Substitutions in an antibody against a DUF1353 protein

The target is a DUF1353 domain-containing protein from Rhodobacterales: MALDTSWCIKGGSRGYVTTRTVTWHLMWKTSPFVLTIPPGREFESSVPRVLQWIWSPDDPYYLKAALIHDTLLENGSRAFEADAQWRAAALSDHAPPLRTTIAFVAMWARRLGQSALGL

The starting antibody Fv, numbered sequentially along each chain, is: VH: QVQLQESGAGLVKPSETLSLTCGVAGGSISKYYWSWIRQPPGKGLEWIGEIKSSGSTNYNPSLKSRVTISVDTSKSQFSLKLSSVTAADTAVYYCAREDANIEHVGGFDYWGQGTLVTVSS VL: DIQMTQSPSILSASVGDRVTITCRASQSIYKVLAWYQQKPGKAPTLVIYDASTLHSGVPSRFSGTESGTEFTLTISSLQPDDFATYYCQQLLIDHLTFGQGTKLEIK

A model of the two together, with the target as the first chain:
Amino acid sequence: MALDTSWCIKGGSRGYVTTRTVTWHLMWKTSPFVLTIPPGREFESSVPRVLQWIWSPDDPYYLKAALIHDTLLENGSRAFEADAQWRAAALSDHAPPLRTTIAFVAMWARRLGQSALGL
Amino acid sequence: QVQLQESGAGLVKPSETLSLTCGVAGGSISKYYWSWIRQPPGKGLEWIGEIKSSGSTNYNPSLKSRVTISVDTSKSQFSLKLSSVTAADTAVYYCAREDANIEHVGGFDYWGQGTLVTVSS
Amino acid sequence: DIQMTQSPSILSASVGDRVTITCRASQSIYKVLAWYQQKPGKAPTLVIYDASTLHSGVPSRFSGTESGTEFTLTISSLQPDDFATYYCQQLLIDHLTFGQGTKLEIK
């Protein structure tokens, strides 16, 4: 299946910029809780170095996930909640389900480990 | 090779709705943005709006209240409705395709031949 | 809203001349700009996209450059077929704004 990247382009100081409005329904499809991201929004796709063996920051299957995750964190959402939306957004773009779930679990485990060590 | 063809009534009465259809031949309607553009006689180009096969639309803010664009993927067609027309809406109307991806925005690489719509009482 | 200001409105030139048409964006649009050629009674045709990339089949005498928010279309040696109206277009924001156009006429 062809991946749709028609909503953004490489550019800007953060690596990517939206070229279309991106609408994301939180929690479930068609929910009234909608995240609306305008065009011209710069965003980055960053992956902690210790997790880059699971997926690459430049993997196009994860670009919408990165945008939504970045936006939720900037809006003050809890990190674990943003991670859950990251996974949902990646799956909506048909990212490989096993790899995506492994990445999600690794993100959670890393956060829990950092919290346990006071980091 | 992709071909686009506009069709619809060439004469519309004021206050009525302008309705056009663009037929897409020789290619898939999915994965592209499909746009309507107009050009009043002797004047420049004005983008009206776009649609993707998913039904997602974006409209020119100056026209947004009067514009509806729709797509029928089974017929490989997309359509324009512009309500409450006046003489100012007299123009040649074009349909066009945009091929956009993460590396580049490719511009409008295929255009229909255009159809003149006259708004006249 | 991004406004595209195109200059000149009319350009008179002779075959063989080097001509330059300028388009200025009211804010950064990165490289997301296209140039179109339109002959009377015909639909526009794509000349350049991504500010400087020639569309397939476009002669190499056409080139595009970018400096900040200023974009130029250059025809290095004007041919009879190049007399037309040229439009720039930004494609970054949903609005997809065109410049006012530049009519390139035979002197």
């Amino acid at each position: 299946m062809a991946l749709d990247t028609s909503w953004c382009i490489k550019g800007g100081s953060r690596g990517y910029v939206t070229t279309r409005t991106v609408t994301w329904h939180l929690m479930w499809k068609t929910s009234p809780f909608v995240l609306t991201i305008p065009p011209g929004r710069e965003f980055e796709s960053s992956v902690p170095r210790v997790l880059q063996w699971i997926w690459s920051p430049d993997d196009p299957y994860y670009l919408k996930a990165a945008l939504i995750h970045d936006t939720l964190l900037e809006n003050g959402s809890r990190a674990f909640e943003a991670d859950a939306q990251w996974r949902a957004a990646a799956l909506s773009d048909h990212a490989p389900p096993l790899r995506t779930t492994i990445a999600f679990v690794a993100m959670w485990a890393r956060r829990l480990g950092q919290s346990a060590l006071g980091l | 090779q992709v071909q686009l063809q506009e069709s619809g009534a060439g004469l519309v009465k004021p206050s009525e709705t302008l309705s056009l259809t663009c037929g897409v031949a020789g290619g898939s309607i999915s994965k592209y943005y499909w746009s309507w553009i107009r050009q009043p006689p002797g004047k420049g180009l004005e983008w009206i709006g776009e649609i993707k096969s998913s039904g997602s639309t974006n409209y020119n803010p100056s026209l947004k209240s009067r514009v509806t664009i729709s797509v029928d993927t089974s017929k490989s067609q997309f359509s324009l409705k512009l309500s409450s027309v006046t003489a100012a809406d007299t123009a040649v109307y074009y349909c066009a395709r945009e091929d956009a991806n993460i590396e580049h925005v490719g511009g409008f690489d295929y255009w229909g031949q255009g159809t003149l719509v006259t708004v006249s009482s | 809203d991004i406004q595209m200001t195109q200059s000149p409105s009319i350009l008179s030139a002779s075959v063989g001349d080097r001509v330059t048409i300028t388009c200025r964006a009211s804010q950064s649009i990165y490289k997301v700009l296209a140039w179109y050629q339109q002959k009377p009674g015909k639909a526009p045709t794509l000349v350049i996209y991504d500010a400087s990339t020639l569309h397939s089949g476009v002669p190499s005498r056409f080139s595009g450059t970018e400096s900040g928010t200023e974009f130029t279309l250059t025809i290095s040696s004007l041919q009879p077929d190049d007399f037309a109206t040229y439009y720039c277009q930004q494609l970054l924001i949903d609005h997809l704004t065109f410049g006012q156009g530049t009519k390139l006429e035979i002197k």

All structures and effects described here come from computation, and none was measured in an experiment.

Q: Heavy Lys52 forms a salt bridge with target Asp4 and hydrogen-bonds to Ser6, while light Asp94 hydrogen-bonds to target Thr21 and touches Pro39. What does heavy p.Lys52Gln/light p.Asp94Ser do?

A: This design is predicted to bind more weakly, so the start remains the working design. Its binding geometry is uncertain. Lost polar pairing is a plausible cause, at either position or both.

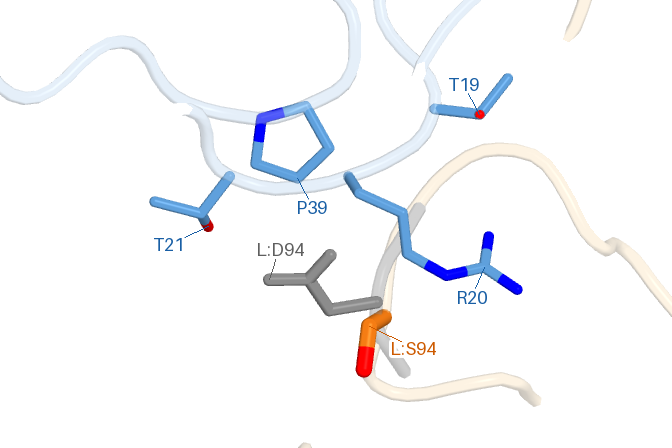
Light p.Asp94Ser near target Thr21 and Pro39, with the old side chain gray, the new one orange and target residues blue. Dashes in these pictures mark polar contacts in a single prediction; the text counts only contacts that most of the models share.

Q: Heavy Glu103 makes a salt bridge with target Lys10, and light Leu92 rests against target Val17. What about heavy p.Glu103Gln/light p.Leu92Asp?

A: Weaker binding is predicted, and the pair is dropped. The new contacts cannot be assigned reliably, but neutralizing the glutamate or putting a charge beside a hydrophobic valine could each be costly.

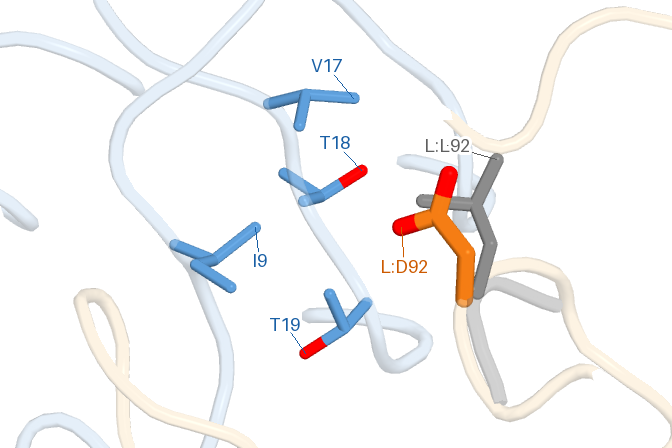
Light p.Leu92Asp, overlaid on the earlier pose, near target Val17 and Thr19.

Q: Heavy Tyr33 lies against target Ser6 and Arg20, and light Leu91 grazes target Thr19 and Arg20. How does heavy p.Tyr33Trp/light p.Leu91Val fare?

A: Predicted binding is about the same, so the working design stays. Tryptophan still meets target Arg20 and hydrogen-bonds to Ser6, valine remains marginal, and light Leu92 gains contact with target Thr19. The replacements seem to do similar jobs.

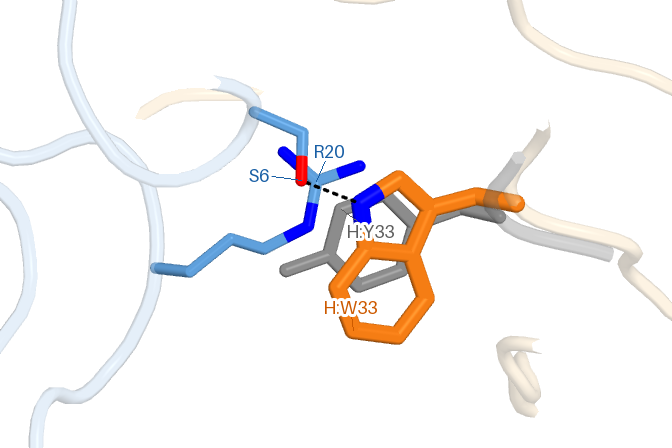
Heavy p.Tyr33Trp beside target Ser6 and Arg20.

Q: Heavy His104 and Val105 only brush target Ile9, with the valine also skimming Thr19. What follows from heavy p.His104Tyr/p.Val105Arg?

A: The result is predicted to bind more tightly and becomes the working design. Heavy Tyr33 gains a hydrogen bond to target Ser6, yet the new tyrosine hardly reaches the target and the arginine sits near the like charge of target Arg20. These contacts do not readily explain the gain.

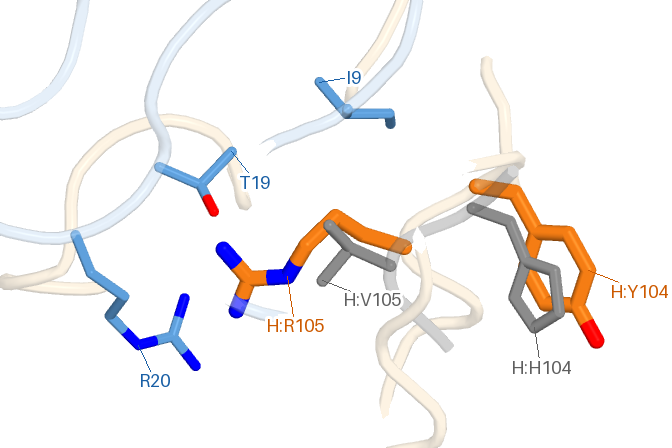
Heavy p.His104Tyr/p.Val105Arg near target Ile9, Thr19 and Arg20.

Q: Light Ile93 leans on target Pro39. What happens with light p.Ile93Ser?

A: Tighter binding is predicted, and the substitution is kept. Serine itself makes little contact, but heavy Arg105 now hydrogen-bonds to the target Thr19 backbone, heavy Ile102 packs against target Lys10, and light Leu92 meets target Gly40. Although heavy Tyr33 loses its hydrogen bond, the smaller residue may let neighboring loops settle closer.

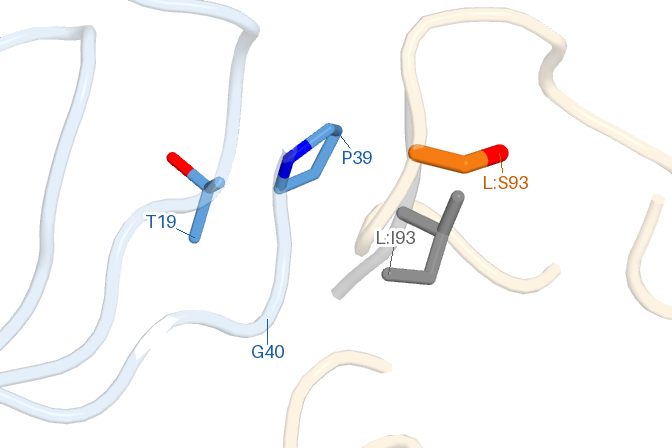
Light p.Ile93Ser near target Thr19, Pro39 and Gly40.

Q: Light Asp94 now hydrogen-bonds to the backbone and side chain of target Thr21. What does light p.Asp94Ser do alone?

A: The design is predicted to bind far more weakly and is set aside. No dependable arrangement emerges. Serine, shorter and uncharged, probably cannot reproduce the carboxylate's hold on target Thr21.

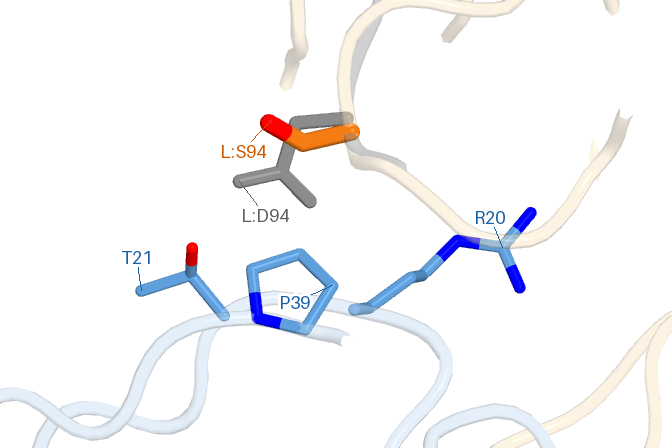
Light p.Asp94Ser, overlaid on the earlier pose, near target Arg20, Thr21 and Pro39.

Q: Light Leu92 touches target Thr19 and Gly40, while light Asp94 holds target Thr21. How about light p.Leu92Tyr/p.Asp94Tyr?

A: Predicted binding is much weaker, and neither is kept. The antibody cannot be placed with confidence. The rings may crowd this surface, though losing the aspartate could be enough by itself.

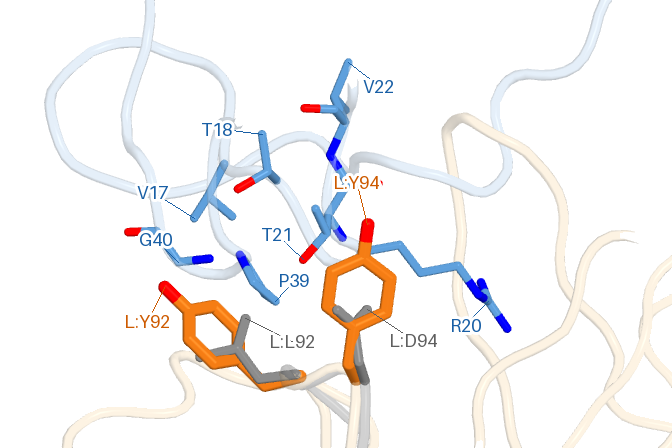
Light p.Leu92Tyr/p.Asp94Tyr, overlaid on the earlier pose, near target Val17, Thr21, Pro39 and Gly40.

Q: Heavy Tyr33 contacts target Ser6 and Arg20. Heavy Arg105 bonds to the target Thr19 backbone and lies against Arg20. What comes of heavy p.Tyr33Leu/p.Arg105His?

A: This design is predicted to bind more tightly, and both substitutions carry forward. Leucine retains the contact with target Ser6. Histidine fits against target Ile9 and Thr19, hydrogen-bonding to Thr19 and the Ser6 backbone. Nearby, light Val32 reaches target Ile9, and heavy Ile102 trades packing at target Cys8, Lys10 and Tyr16 for Thr5. Relief of repulsion from target Arg20 may contribute, but the substitutions' effects cannot be separated.

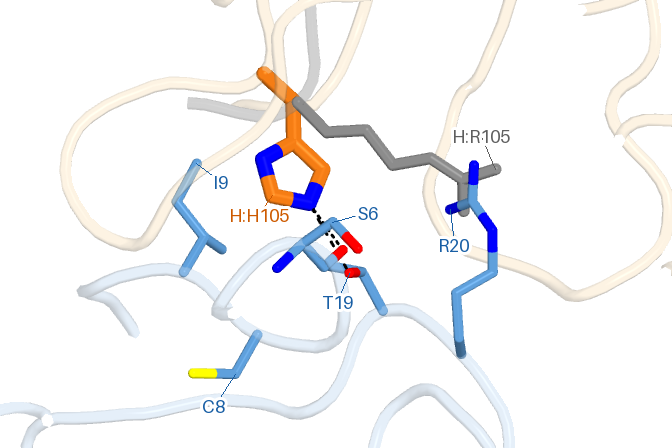
Heavy p.Arg105His among target Ser6, Ile9, Thr19 and Arg20.

Q: With heavy His105 spanning target Ser6, Ile9 and Thr19, and light Asp94 bonded to target Thr21, what does heavy p.His105Gln/light p.Asp94Gln do?

A: Far weaker binding is predicted, so the working design stands. Heavy Gln105 keeps the packing but exchanges histidine's hydrogen bonds for bonding to the target Cys8 backbone. Light Gln94 still bonds to target Thr21, though no longer to its backbone, and light Val32, Leu91 and Leu92 lose contacts. Polarity without matching geometry appears insufficient.

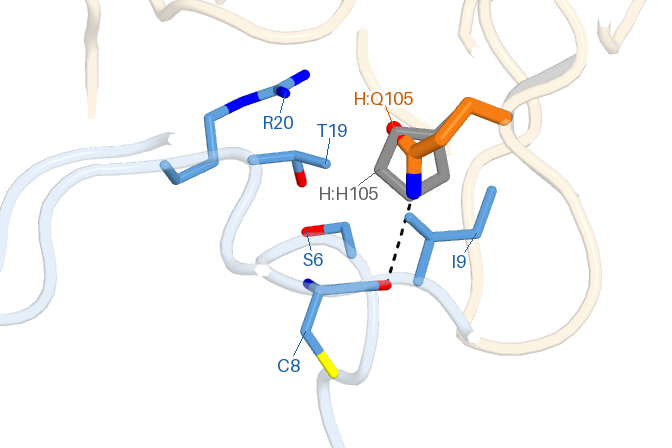
Heavy p.His105Gln among target Ser6, Cys8, Ile9 and Thr19.

Q: Light Asp50 just reaches target Ile9, and light Leu92 sits against target Thr19 and Pro39. Where does light p.Asp50Tyr/p.Leu92His lead?

A: It is predicted to bind much more weakly and is discarded. With the geometry unresolved, added bulk at light 50 and lost hydrophobic packing at light 92 both remain possible causes.

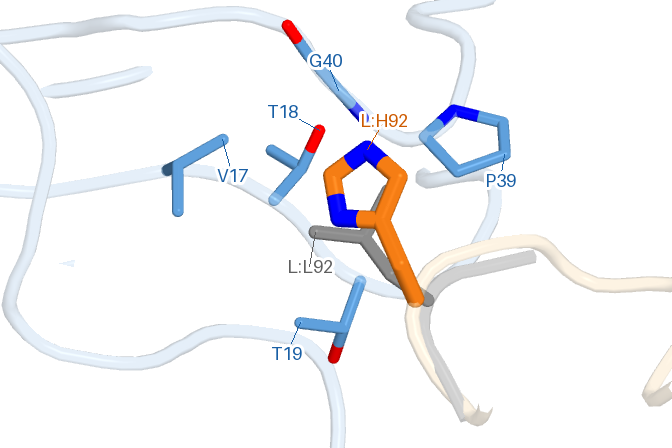
Light p.Leu92His, overlaid on the earlier pose, near target Thr19 and Pro39.

Q: Heavy Ile102 touches target Thr5 and Leu63 and pairs backbone to backbone with target Lys10. What about heavy p.Ile102Met?

A: Predicted binding is essentially unchanged, and isoleucine stays. Methionine preserves those contacts, adds backbone hydrogen bonding with target Thr5 and reaches Pro60, while heavy Leu33 loses target Ser6. That loss, or the cost of ordering a flexible side chain, may offset the additions.

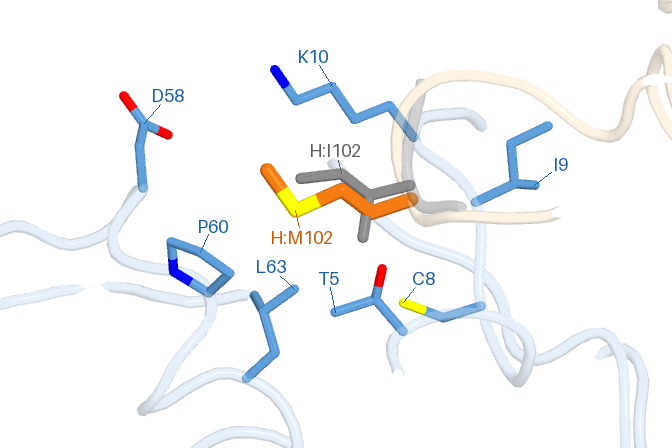
Heavy p.Ile102Met among target Thr5, Lys10, Pro60 and Leu63.

Q: Heavy His105 hydrogen-bonds to target Ser6 and Thr19. Light Tyr30 covers target Gly12, Val17 and Glu42, hydrogen-bonding to the glutamate. How does heavy p.His105Tyr/light p.Tyr30His fare?

A: The prediction is weaker binding, so neither is adopted. Heavy Tyr105 still contacts target Ile9 and Thr19 but bonds to Arg20 instead. Light His30 loses target Gly12 and the bond to Glu42. Either disruption could account for the decline.

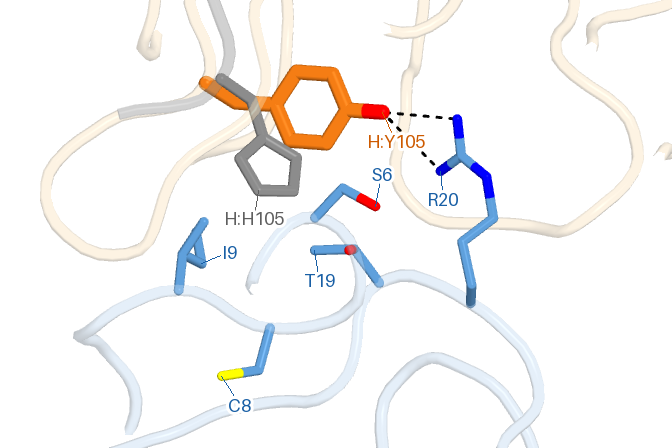
Heavy p.His105Tyr among target Ser6, Ile9, Thr19 and Arg20.

Q: Light Val32 rests on target Ile9. What does light p.Val32Tyr do?

A: This design is predicted to bind far more weakly, and valine is retained. No trustworthy placement is found, but the space beside target Ile9 is probably too small for an aromatic ring.

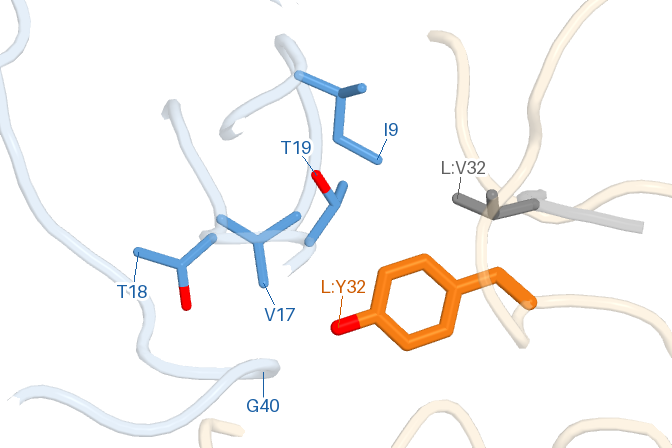
Light p.Val32Tyr near target Ile9, Val17 and Thr19.

Q: Heavy Asn101 lightly brushes target Thr5, Ser6, Cys8 and Ile9, and light Val32 contacts that same isoleucine. What about heavy p.Asn101Ser/light p.Val32Phe?

A: Much weaker binding is predicted, leaving the working design unchanged. The new contacts are uncertain. Phenylalanine lacks tyrosine's hydroxyl, so the result fits a problem of ring bulk, though the serine may also contribute.

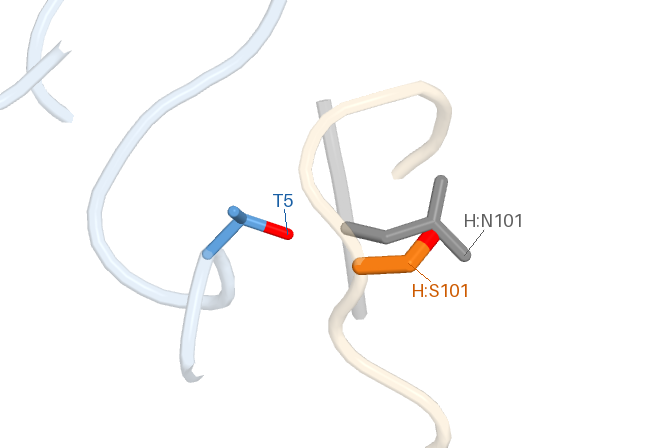
Heavy p.Asn101Ser, overlaid on the earlier pose, near target Thr5.

The best design overall carries heavy p.Tyr33Leu/p.His104Tyr/p.Val105His and light p.Ile93Ser, and is predicted to bind far more tightly than the start: VH: QVQLQESGAGLVKPSETLSLTCGVAGGSISKYLWSWIRQPPGKGLEWIGEIKSSGSTNYNPSLKSRVTISVDTSKSQFSLKLSSVTAADTAVYYCAREDANIEYHGGFDYWGQGTLVTVSS VL: DIQMTQSPSILSASVGDRVTITCRASQSIYKVLAWYQQKPGKAPTLVIYDASTLHSGVPSRFSGTESGTEFTLTISSLQPDDFATYYCQQLLSDHLTFGQGTKLEIK

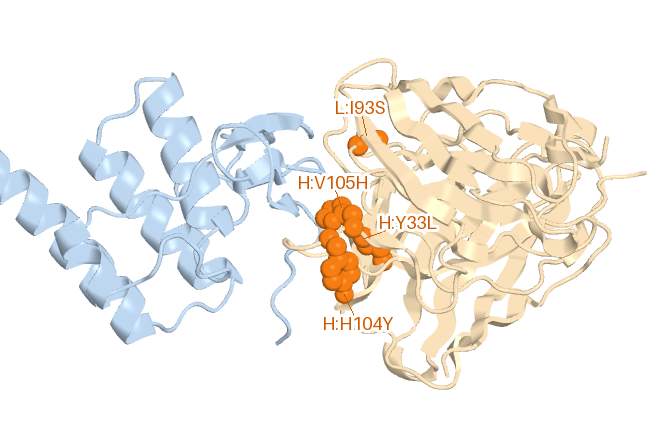
The final complex, with the target pale blue, the binder pale orange and side chains that differ from the start as orange spheres.

The predictions favor a binder that complements this target's charges. In the confidently modelled final interface, heavy Glu50 and Glu98 pair with target Arg20, heavy Lys52 with target Asp4, and heavy Glu103 with target Lys10, although none is tested alone. The clearest preferences are for aspartate at light 94, holding target Thr21, and a small hydrophobic residue at light 32, against target Ile9.

They also favor a small serine at light 93, whose backbone pairs with target Thr19. Evidence from paired substitutions supports histidine at heavy 105, tyrosine at light 30 and leucine at light 92. Heavy 102 accepts isoleucine or methionine, and heavy 33 appears to tolerate aromatic or aliphatic side chains. The predictions argue against replacing light Asp94 or putting a ring at light 32 and, less directly, against neutralizing the salt bridges or placing charged or aromatic residues at light 92.